# Edits to an antibody Fv against a HicA family toxin

The target is a type II toxin-antitoxin system HicA family toxin.

Target sequence: MPYKVKVIEKVLTSLGFEKTKKKCAHARWRHPDGRGTTVPNHGCNEIGTGLFRKILKDIYITEDDFHNLI

Starting Fv, numbered sequentially along each chain: VH: EVQLVQSGAEVKKPGASVKVSCKASGYTFTAYRIHWVRQAPGQGLEWIGGILPLLDVTFYRRKFQGRVTMTADTSTSTVYMELSSLRSEDTAVYYCARNATTEGGFLYWGQGTLVTVSS VL: DVQVTQSPSSLSASVGDRVTITCRSSESAIDEDGYNALSWYLHKPGKAPQLLIYEASNRLSGVPDRFSGSGSGTDFTLTISSLQPEDFATYYCQQDINMLSTFGQGTKVEIK

Folding the sequences together gives this model.
Amino acid sequence: MPYKVKVIEKVLTSLGFEKTKKKCAHARWRHPDGRGTTVPNHGCNEIGTGLFRKILKDIYITEDDFHNLI
Amino acid sequence: EVQLVQSGAEVKKPGASVKVSCKASGYTFTAYRIHWVRQAPGQGLEWIGGILPLLDVTFYRRKFQGRVTMTADTSTSTVYMELSSLRSEDTAVYYCARNATTEGGFLYWGQGTLVTVSS
Amino acid sequence: DVQVTQSPSSLSASVGDRVTITCRSSESAIDEDGYNALSWYLHKPGKAPQLLIYEASNRLSGVPDRFSGSGSGTDFTLTISSLQPEDFATYYCQQDINMLSTFGQGTKVEIK
């Protein structure tokens, strides 16, 4: 199920991550507890399943947890 | 305001286990790691490990692997640290701590829990 | 395991002195984003540790500007430009890399 970048960003913000640096098509999101992930910059674009799963792995949550945070 | 409130002092015999609690308030409990740090008499600060409360994902210092278990109860916003097979050198003040909200480092600390291991 | 060693283990100084404490790590503190995951703390008996510096050189809000941090990679320095009576305490550096954290052994700063 594809998710828009804006939805991913809202969840990351709610979990305490901050967007730190932009690199062309991507932004780095960091948490002060040492976690981090990379998310595409375009809020209306959809993220493919592979990248979505990597983001969840990087931040140590399940897809069910993600859905509960929307 | 972020607050971490720990359970009270414990006296234990060698070979026993101890379970210390840390109740968190003032923030989204599942959004931040909780760390455990101890200080034995006359010694420096020693990091034991940390926990991500949402899924009980833990990271332990190798020295404590096999003796420490950290868990979280999201319904009470409480983290627990259990240390087993206690020895006299485990006598220490045990702190829970949380990372700063946007900065690095451990900004928020519990009041400390004295654990005394003696025969 | 990462090992973090501070120098000196203790020192005596007078109010107004410049104090320098060093911290050396057996492994680089540079994280995957290029930041130095190295913090400095002040610790007094009976109180929880107090965060002073994060990311090697960033002073936490409210920390006096006499405290400064420098260094990168494996070698770091905390400097107190003009020691005040409230500054005698034990100071710790802390490396936080790969979700694991290591404190240095501490440096006790005593007033003469």

Every structure and every effect on binding described here is predicted by computation rather than measured.

## VL M99Q

The VL M99Q mutant ranks about the same as the starting design, which remains the parent sequence, the best design so far. The methionine, in CDR-L3, lies against target G34, R35 and Y60. Glutamine cannot be placed with confidence, but it is also unbranched and of similar length, which may be why it is tolerated.

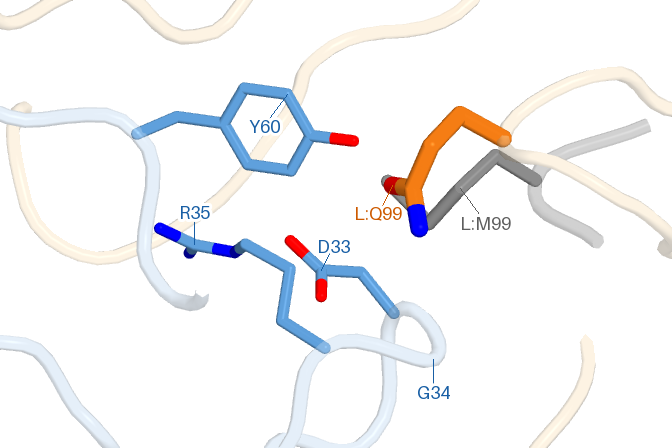
VL M99Q near target G34, R35 and Y60, with the old side chain in gray, the new one in orange and target residues in blue. These views use one predicted model apiece and draw its polar contacts as dashes; the description keeps to bonds found in a majority of the models.

## VH R33P

VH R33P is predicted to diminish binding and is not kept. This CDR-H1 arginine rests against target D33 and hydrogen-bonds with it through the backbones of both residues. The mutant has no reliable structure, but proline lacks an amide hydrogen and restricts the backbone, so it may disturb the loop.

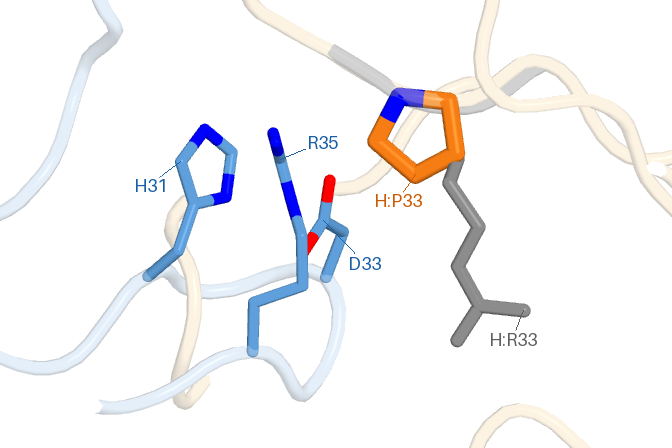
VH R33P, laid onto the pose of the parent sequence, beside target H31, D33 and R35.

## VH L52Q, L54K and E103W

With VH L52Q, L54K and E103W, the modelled interaction gets weaker, and the parent sequence stands. In CDR-H2, VH L52 contacts target R35 and Y60, and VH L54 contacts target I61 and D65. VH E103, in CDR-H3, only grazes target P32. The new contacts are uncertain. Replacing both leucines with polar residues may cost hydrophobic packing, although the bulky tryptophan could also be responsible.

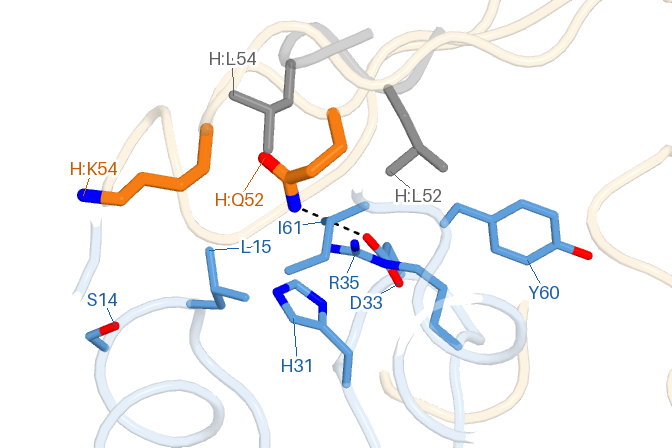
VH L52Q and L54K with target L15, R35, Y60 and I61.

## VL M99I

The VL M99I mutant ranks worse and is set aside. Where the isoleucine would sit is unresolved. It is hydrophobic like methionine but shorter and branched near the backbone, which suggests that reach and shape matter against target G34, R35 and Y60.

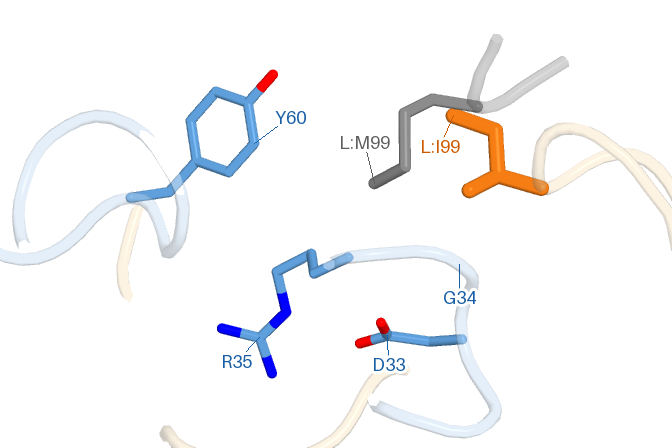
VL M99I beside target D33, G34, R35 and Y60.

## VH Y32S

VH Y32S weakens the modelled interaction, so the tyrosine stays. In the parent sequence this CDR-H1 residue leans on target H31. Serine is probably too small to replace the surface of an aromatic ring, though no dependable model of the mutant confirms this.

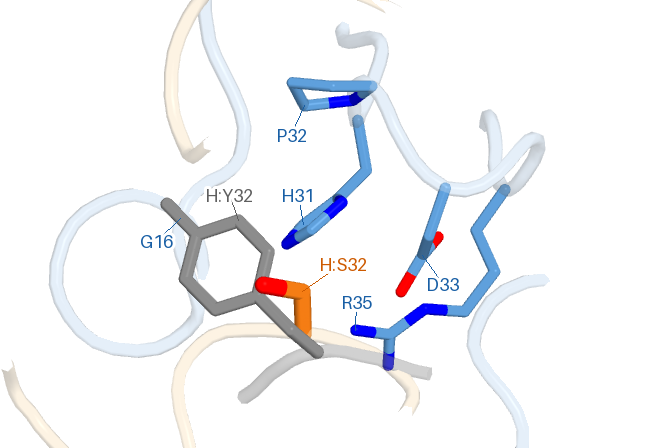
VH Y32S near target G16, H31 and P32.

## VH L54F and L55V

Combining VH L54F and L55V leaves the ranking essentially unchanged, and neither edit is adopted. Both CDR-H2 leucines contact target I61 and the helical D65, and VH L55 also reaches target T62. The replacements cannot be positioned reliably. Both are nonpolar, so the patch may accept other hydrophobic shapes, or the two effects may cancel.

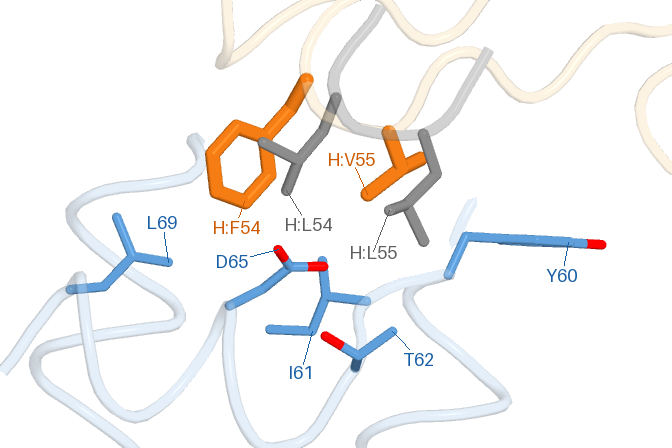
VH L54F and L55V with target Y60, I61, T62, D65 and L69.

## VH T101L and VL M99Y

The mutant carrying VH T101L and VL M99Y ranks worse and is dropped. VH T101, in CDR-H3, hardly meets target P32, whereas VL M99 sits against target G34, R35 and Y60. A rigid ring may fit there less well than a flexible chain, but the geometry is uncertain and the two edits cannot be separated.

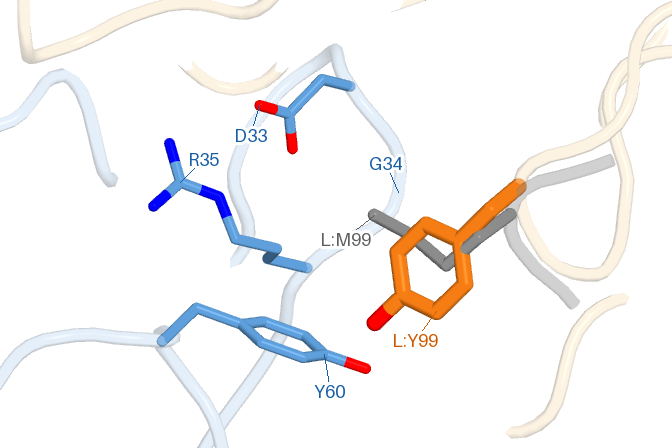
VL M99Y near target G34, R35 and Y60.

## VH T30I and V57P

Together, VH T30I and V57P are predicted to boost binding greatly, and this mutant becomes the parent sequence. In CDR-H1, VH T30 has no lasting contact with the target, while isoleucine packs against target L15, a hydrophobic partner in a helix. In CDR-H2, VH V57 contacts target Y60, but the proline makes no stable contact in this model. VH R33 also loses its hydrogen bonds with target D33.

The new nonpolar contact is the most visible explanation for the gain. Proline could also help by stiffening its loop, so neither edit takes sole credit.

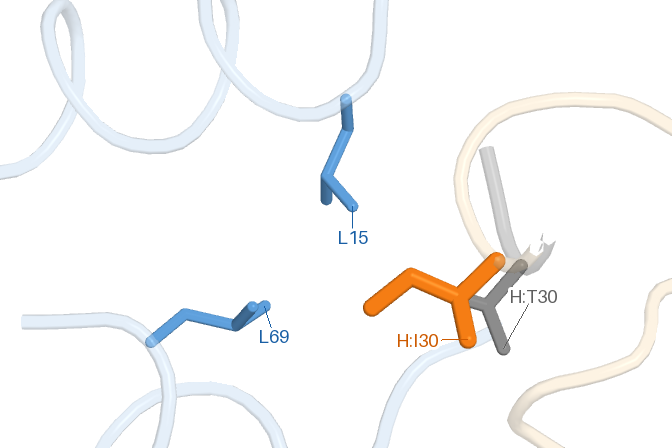
VH T30I beside target L15 and L69.

## VL D33Y

VL D33Y ranks far worse than the new parent sequence and is rejected. The CDR-L1 aspartate lies against the target strand residues R28 and R30 and forms salt bridges with both. The tyrosine's position is uncertain, but a neutral side chain cannot keep that charge pairing, the likely source of the large loss.

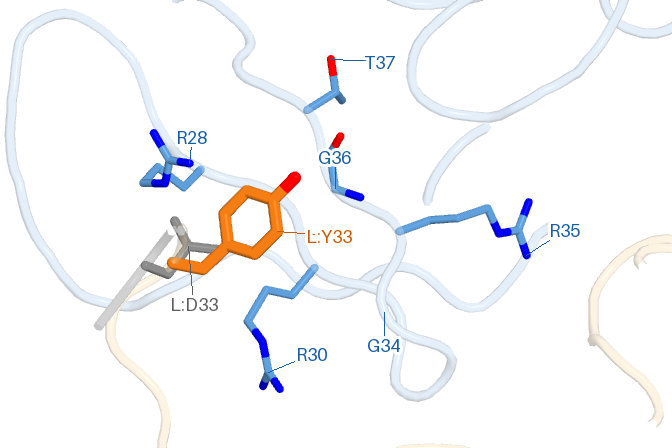
VL D33Y with target R28, R30 and nearby residues.

## VH F59L and VL E32P

The modelled interaction gets weaker with VH F59L and VL E32P, and both are discarded. VH F59, in CDR-H2, contacts target Y60, and VL E32, in CDR-L1, forms a salt bridge with target R28. Neither replacement holds a contact. Elsewhere, VH Y32 gains target G16, but packing is lost between VH R33 and target D33, VH L54 and target I61, and VL M99 and target R35. The missing ring, the missing charge or both could explain the decline.

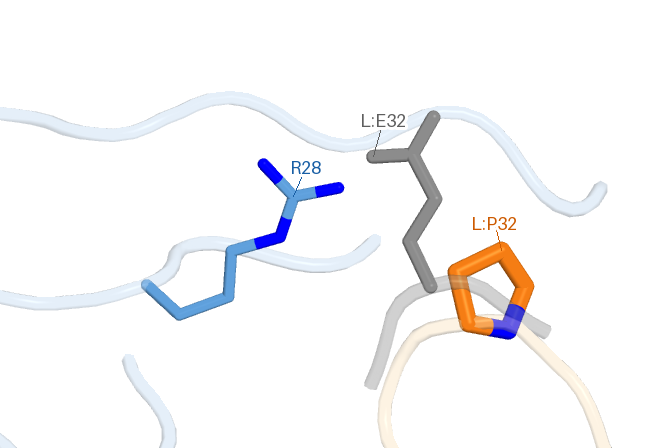
VL E32P beside target R28.

## VH N99G

VH N99G is predicted to diminish binding sharply, leaving the parent sequence in place. The CDR-H3 asparagine hydrogen-bonds to the backbone of target P32 and rests against the target loop at P32 and D33. The mutant yields no trustworthy pose. Glycine presumably gives up the side-chain contacts and may also loosen CDR-H3.

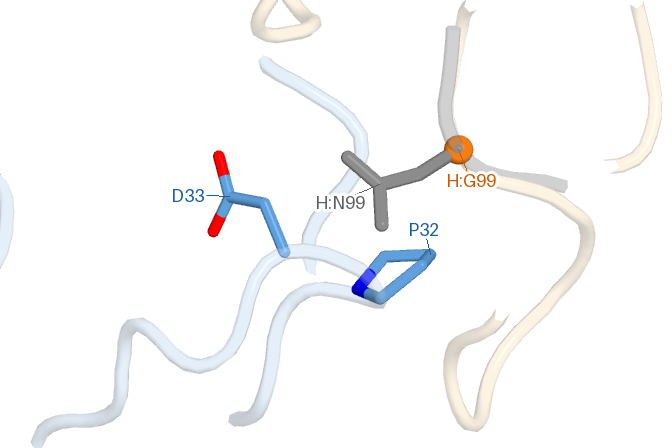
VH N99G near target P32 and D33.

## VL D33F and M99F

The VL D33F and M99F mutant ranks worse and is not carried forward. VL F33 packs against target R28, W29 and R30 without the aspartate's salt bridges. VL F99 contacts target D33, G34 and R35, whereas the methionine contacts target R35 and Y60.

VH R33 exchanges its packing against target D33 for a salt bridge, but also comes near the like charge of target R35. VH L54 loses target I61, and VH F59 loses target Y60. Aromatic packing seems a poor substitute for charge pairing with the target arginines, although the second edit may share the cost.

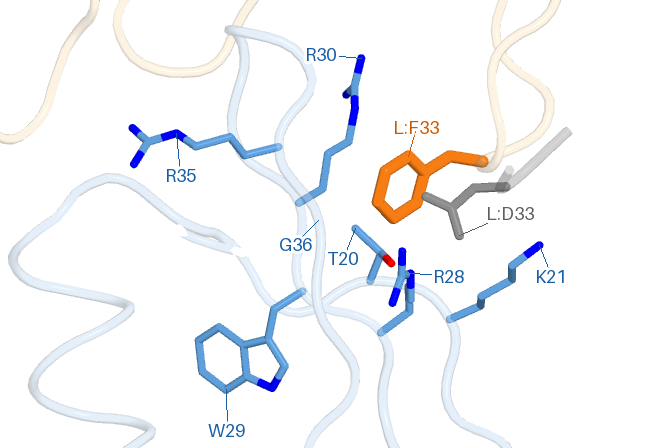
VL D33F with target R28, W29, R30 and their neighbors.

## VH L55S, N99H and T101D

With VH L55S, N99H and T101D, the modelled interaction gets stronger, and all three edits enter the parent sequence. VH L55 at this stage contacts target Y60 and I61. Serine keeps target I61 and adds hydrogen bonds to the backbone of target T62 and, through both its side chain and its backbone, to target D65. VH H99 preserves the asparagine's hydrogen bond and packing at target P32 and D33. VH D101 only brushes target P32, much as the threonine brushes target G16 and P32.

In addition, VH R33 gains a salt bridge with target D33 and a hydrogen bond to its backbone, and VH L54 reaches target L15. A small hydroxyl side chain appears to suit the polar groups around target T62 and D65, but its contribution is not isolated.

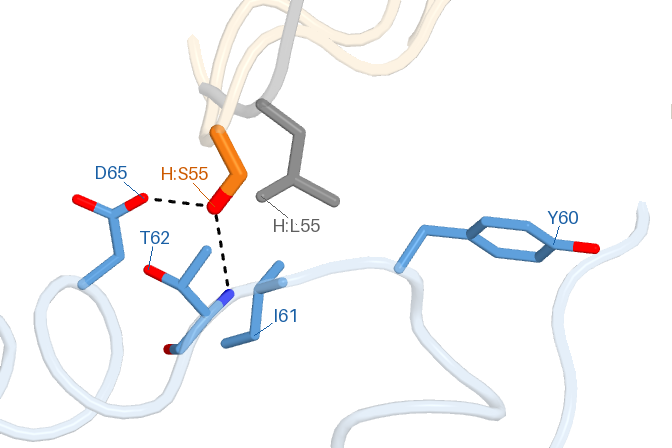
VH L55S beside target Y60, I61, T62 and D65.

## VH I30T and VL N36D

Pairing VH I30T with VL N36D is predicted to diminish binding, so neither is kept. Threonine barely reaches target L15, against which isoleucine packs, while VL position 36, in CDR-L1, has no persistent contact before or after. VH R33 gains a backbone hydrogen bond to target D33, without rescuing the mutant. The result supports a role for the isoleucine, though an indirect effect of the new VL charge remains possible.

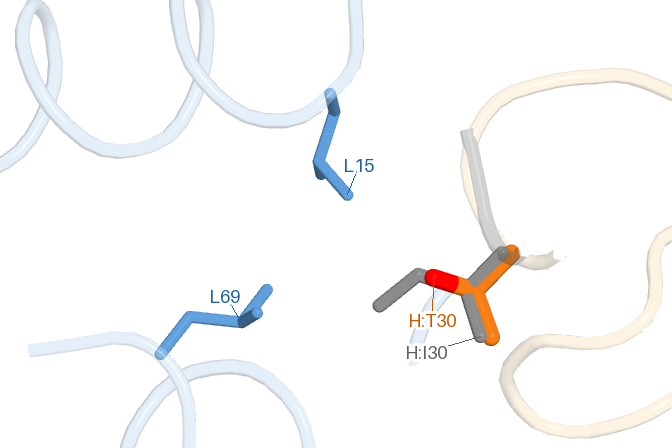
VH I30T near target L15 and L69.

## VH R33A and T102S

The VH R33A and T102S mutant ranks about level with the parent sequence, which is retained. Alanine gives up the arginine's salt bridge, hydrogen bond and packing with target D33. In CDR-H3, serine hydrogen-bonds to target E18 where threonine packs against it. VH L52 picks up target Y60 and VL M99 picks up target D33, while VH H99 loses its hydrogen bond to target P32. These changes may balance, or may each matter little.

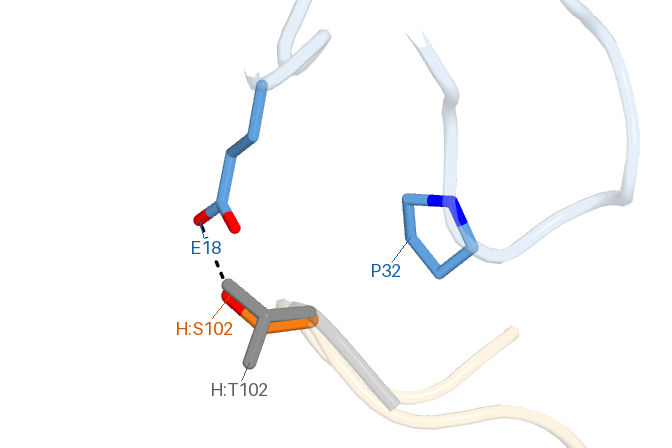
VH T102S with target E18 and P32.

## VH R33A

On its own, VH R33A also leaves predicted binding about the same, and the parent sequence keeps its arginine. Again the arginine's contacts with target D33 vanish, VL M99 meets that residue, and VH H99 loses its hydrogen bond. VH T102S is therefore not needed as compensation. Despite its contacts, the arginine side chain seems to add little overall, which points to the backbone as the trouble with proline here.

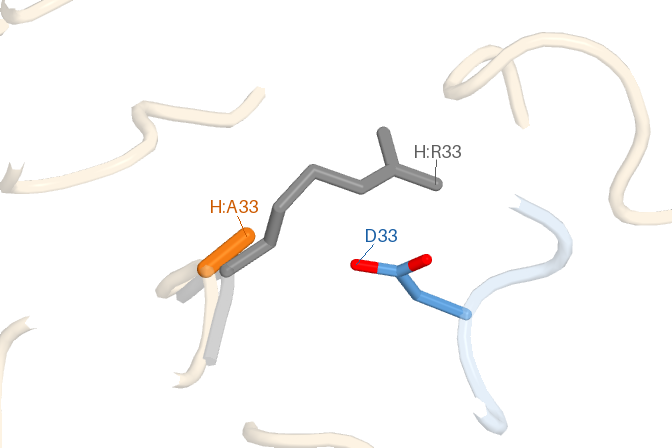
VH R33A beside target D33.

## VL D33E and M99W

VL D33E with M99W makes the modelled interaction much weaker, and the mutant is dropped. Glutamate still lies against target R28 and R30, but keeps the salt bridge only with target R28. Tryptophan contacts target R35 and Y60, as methionine does. VH R33 loses its hydrogen bond to target D33, VH L54 loses target L15, and VH S55 loses target I61. The longer acid may be poorly placed to pair with both arginines, and the large ring may displace neighboring contacts.

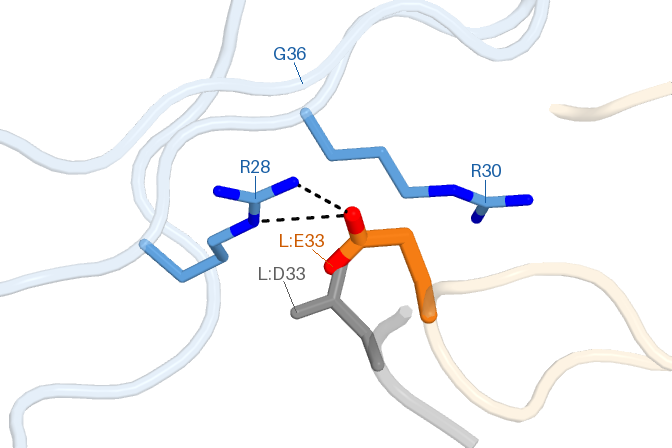
VL D33E near target R28, R30 and G36.

## VH A100G

The VH A100G mutant ranks better and becomes the parent sequence. Alanine and glycine alike only skim target P32, and VH T102 loses its packing against target E18. The contacts do not explain the gain, although glycine might let CDR-H3 adopt a more favorable conformation.

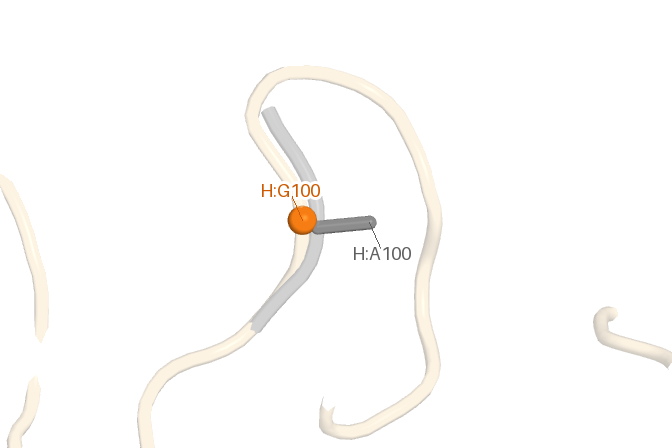
VH A100G, with no target residue close enough to be drawn.

## The final design and what the predictions favor

The best design overall carries VH T30I, L55S, V57P, N99H, A100G and T101D, with VL unchanged. It ranks far better than the start, and its interface is predicted with moderate confidence.

Final Fv: VH: EVQLVQSGAEVKKPGASVKVSCKASGYTFIAYRIHWVRQAPGQGLEWIGGILPLSDPTFYRRKFQGRVTMTADTSTSTVYMELSSLRSEDTAVYYCARHGDTEGGFLYWGQGTLVTVSS VL: DVQVTQSPSSLSASVGDRVTITCRSSESAIDEDGYNALSWYLHKPGKAPQLLIYEASNRLSGVPDRFSGSGSGTDFTLTISSLQPEDFATYYCQQDINMLSTFGQGTKVEIK

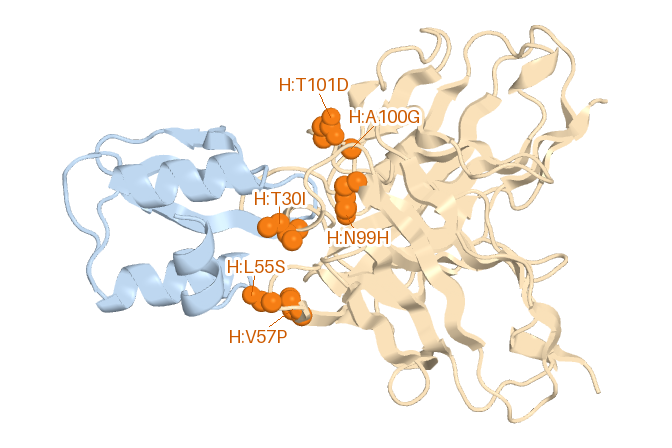
The whole final complex, with the target in pale blue, the binder in pale orange and side chains that differ from the start as orange spheres.

The predictions favor an acidic VL surface facing target R28 and R30. VL D33 pairs with both, supported by VL E32 at target R28 and by VL D31, Y35 and E55 at target R30. Every mutant that replaces VL D33 ranks worse, although only tyrosine is tested alone. At VL position 99, against target R35 and Y60, they favor a flexible, unbranched side chain such as methionine or glutamine.

In VH, they favor hydrophobic residues at positions 30 and 54 against target L15, tyrosine at 32 against target H31, and histidine or asparagine at 99 against target P32 and D33. They also favor glycine at VH 100 and, on the evidence of combined edits, serine at VH 55 bonding to target T62 and D65, with VH P57 and F59, which both contact target Y60 in the final model.

The predictions argue against proline at VH 33, where alanine is tolerated, serine at VH 32, glycine at VH 99 and isoleucine at VL 99. With less certainty, they also disfavor polar replacements of VH L52 and L54, aromatic rings at VL 99, and removing the charge of VL E32.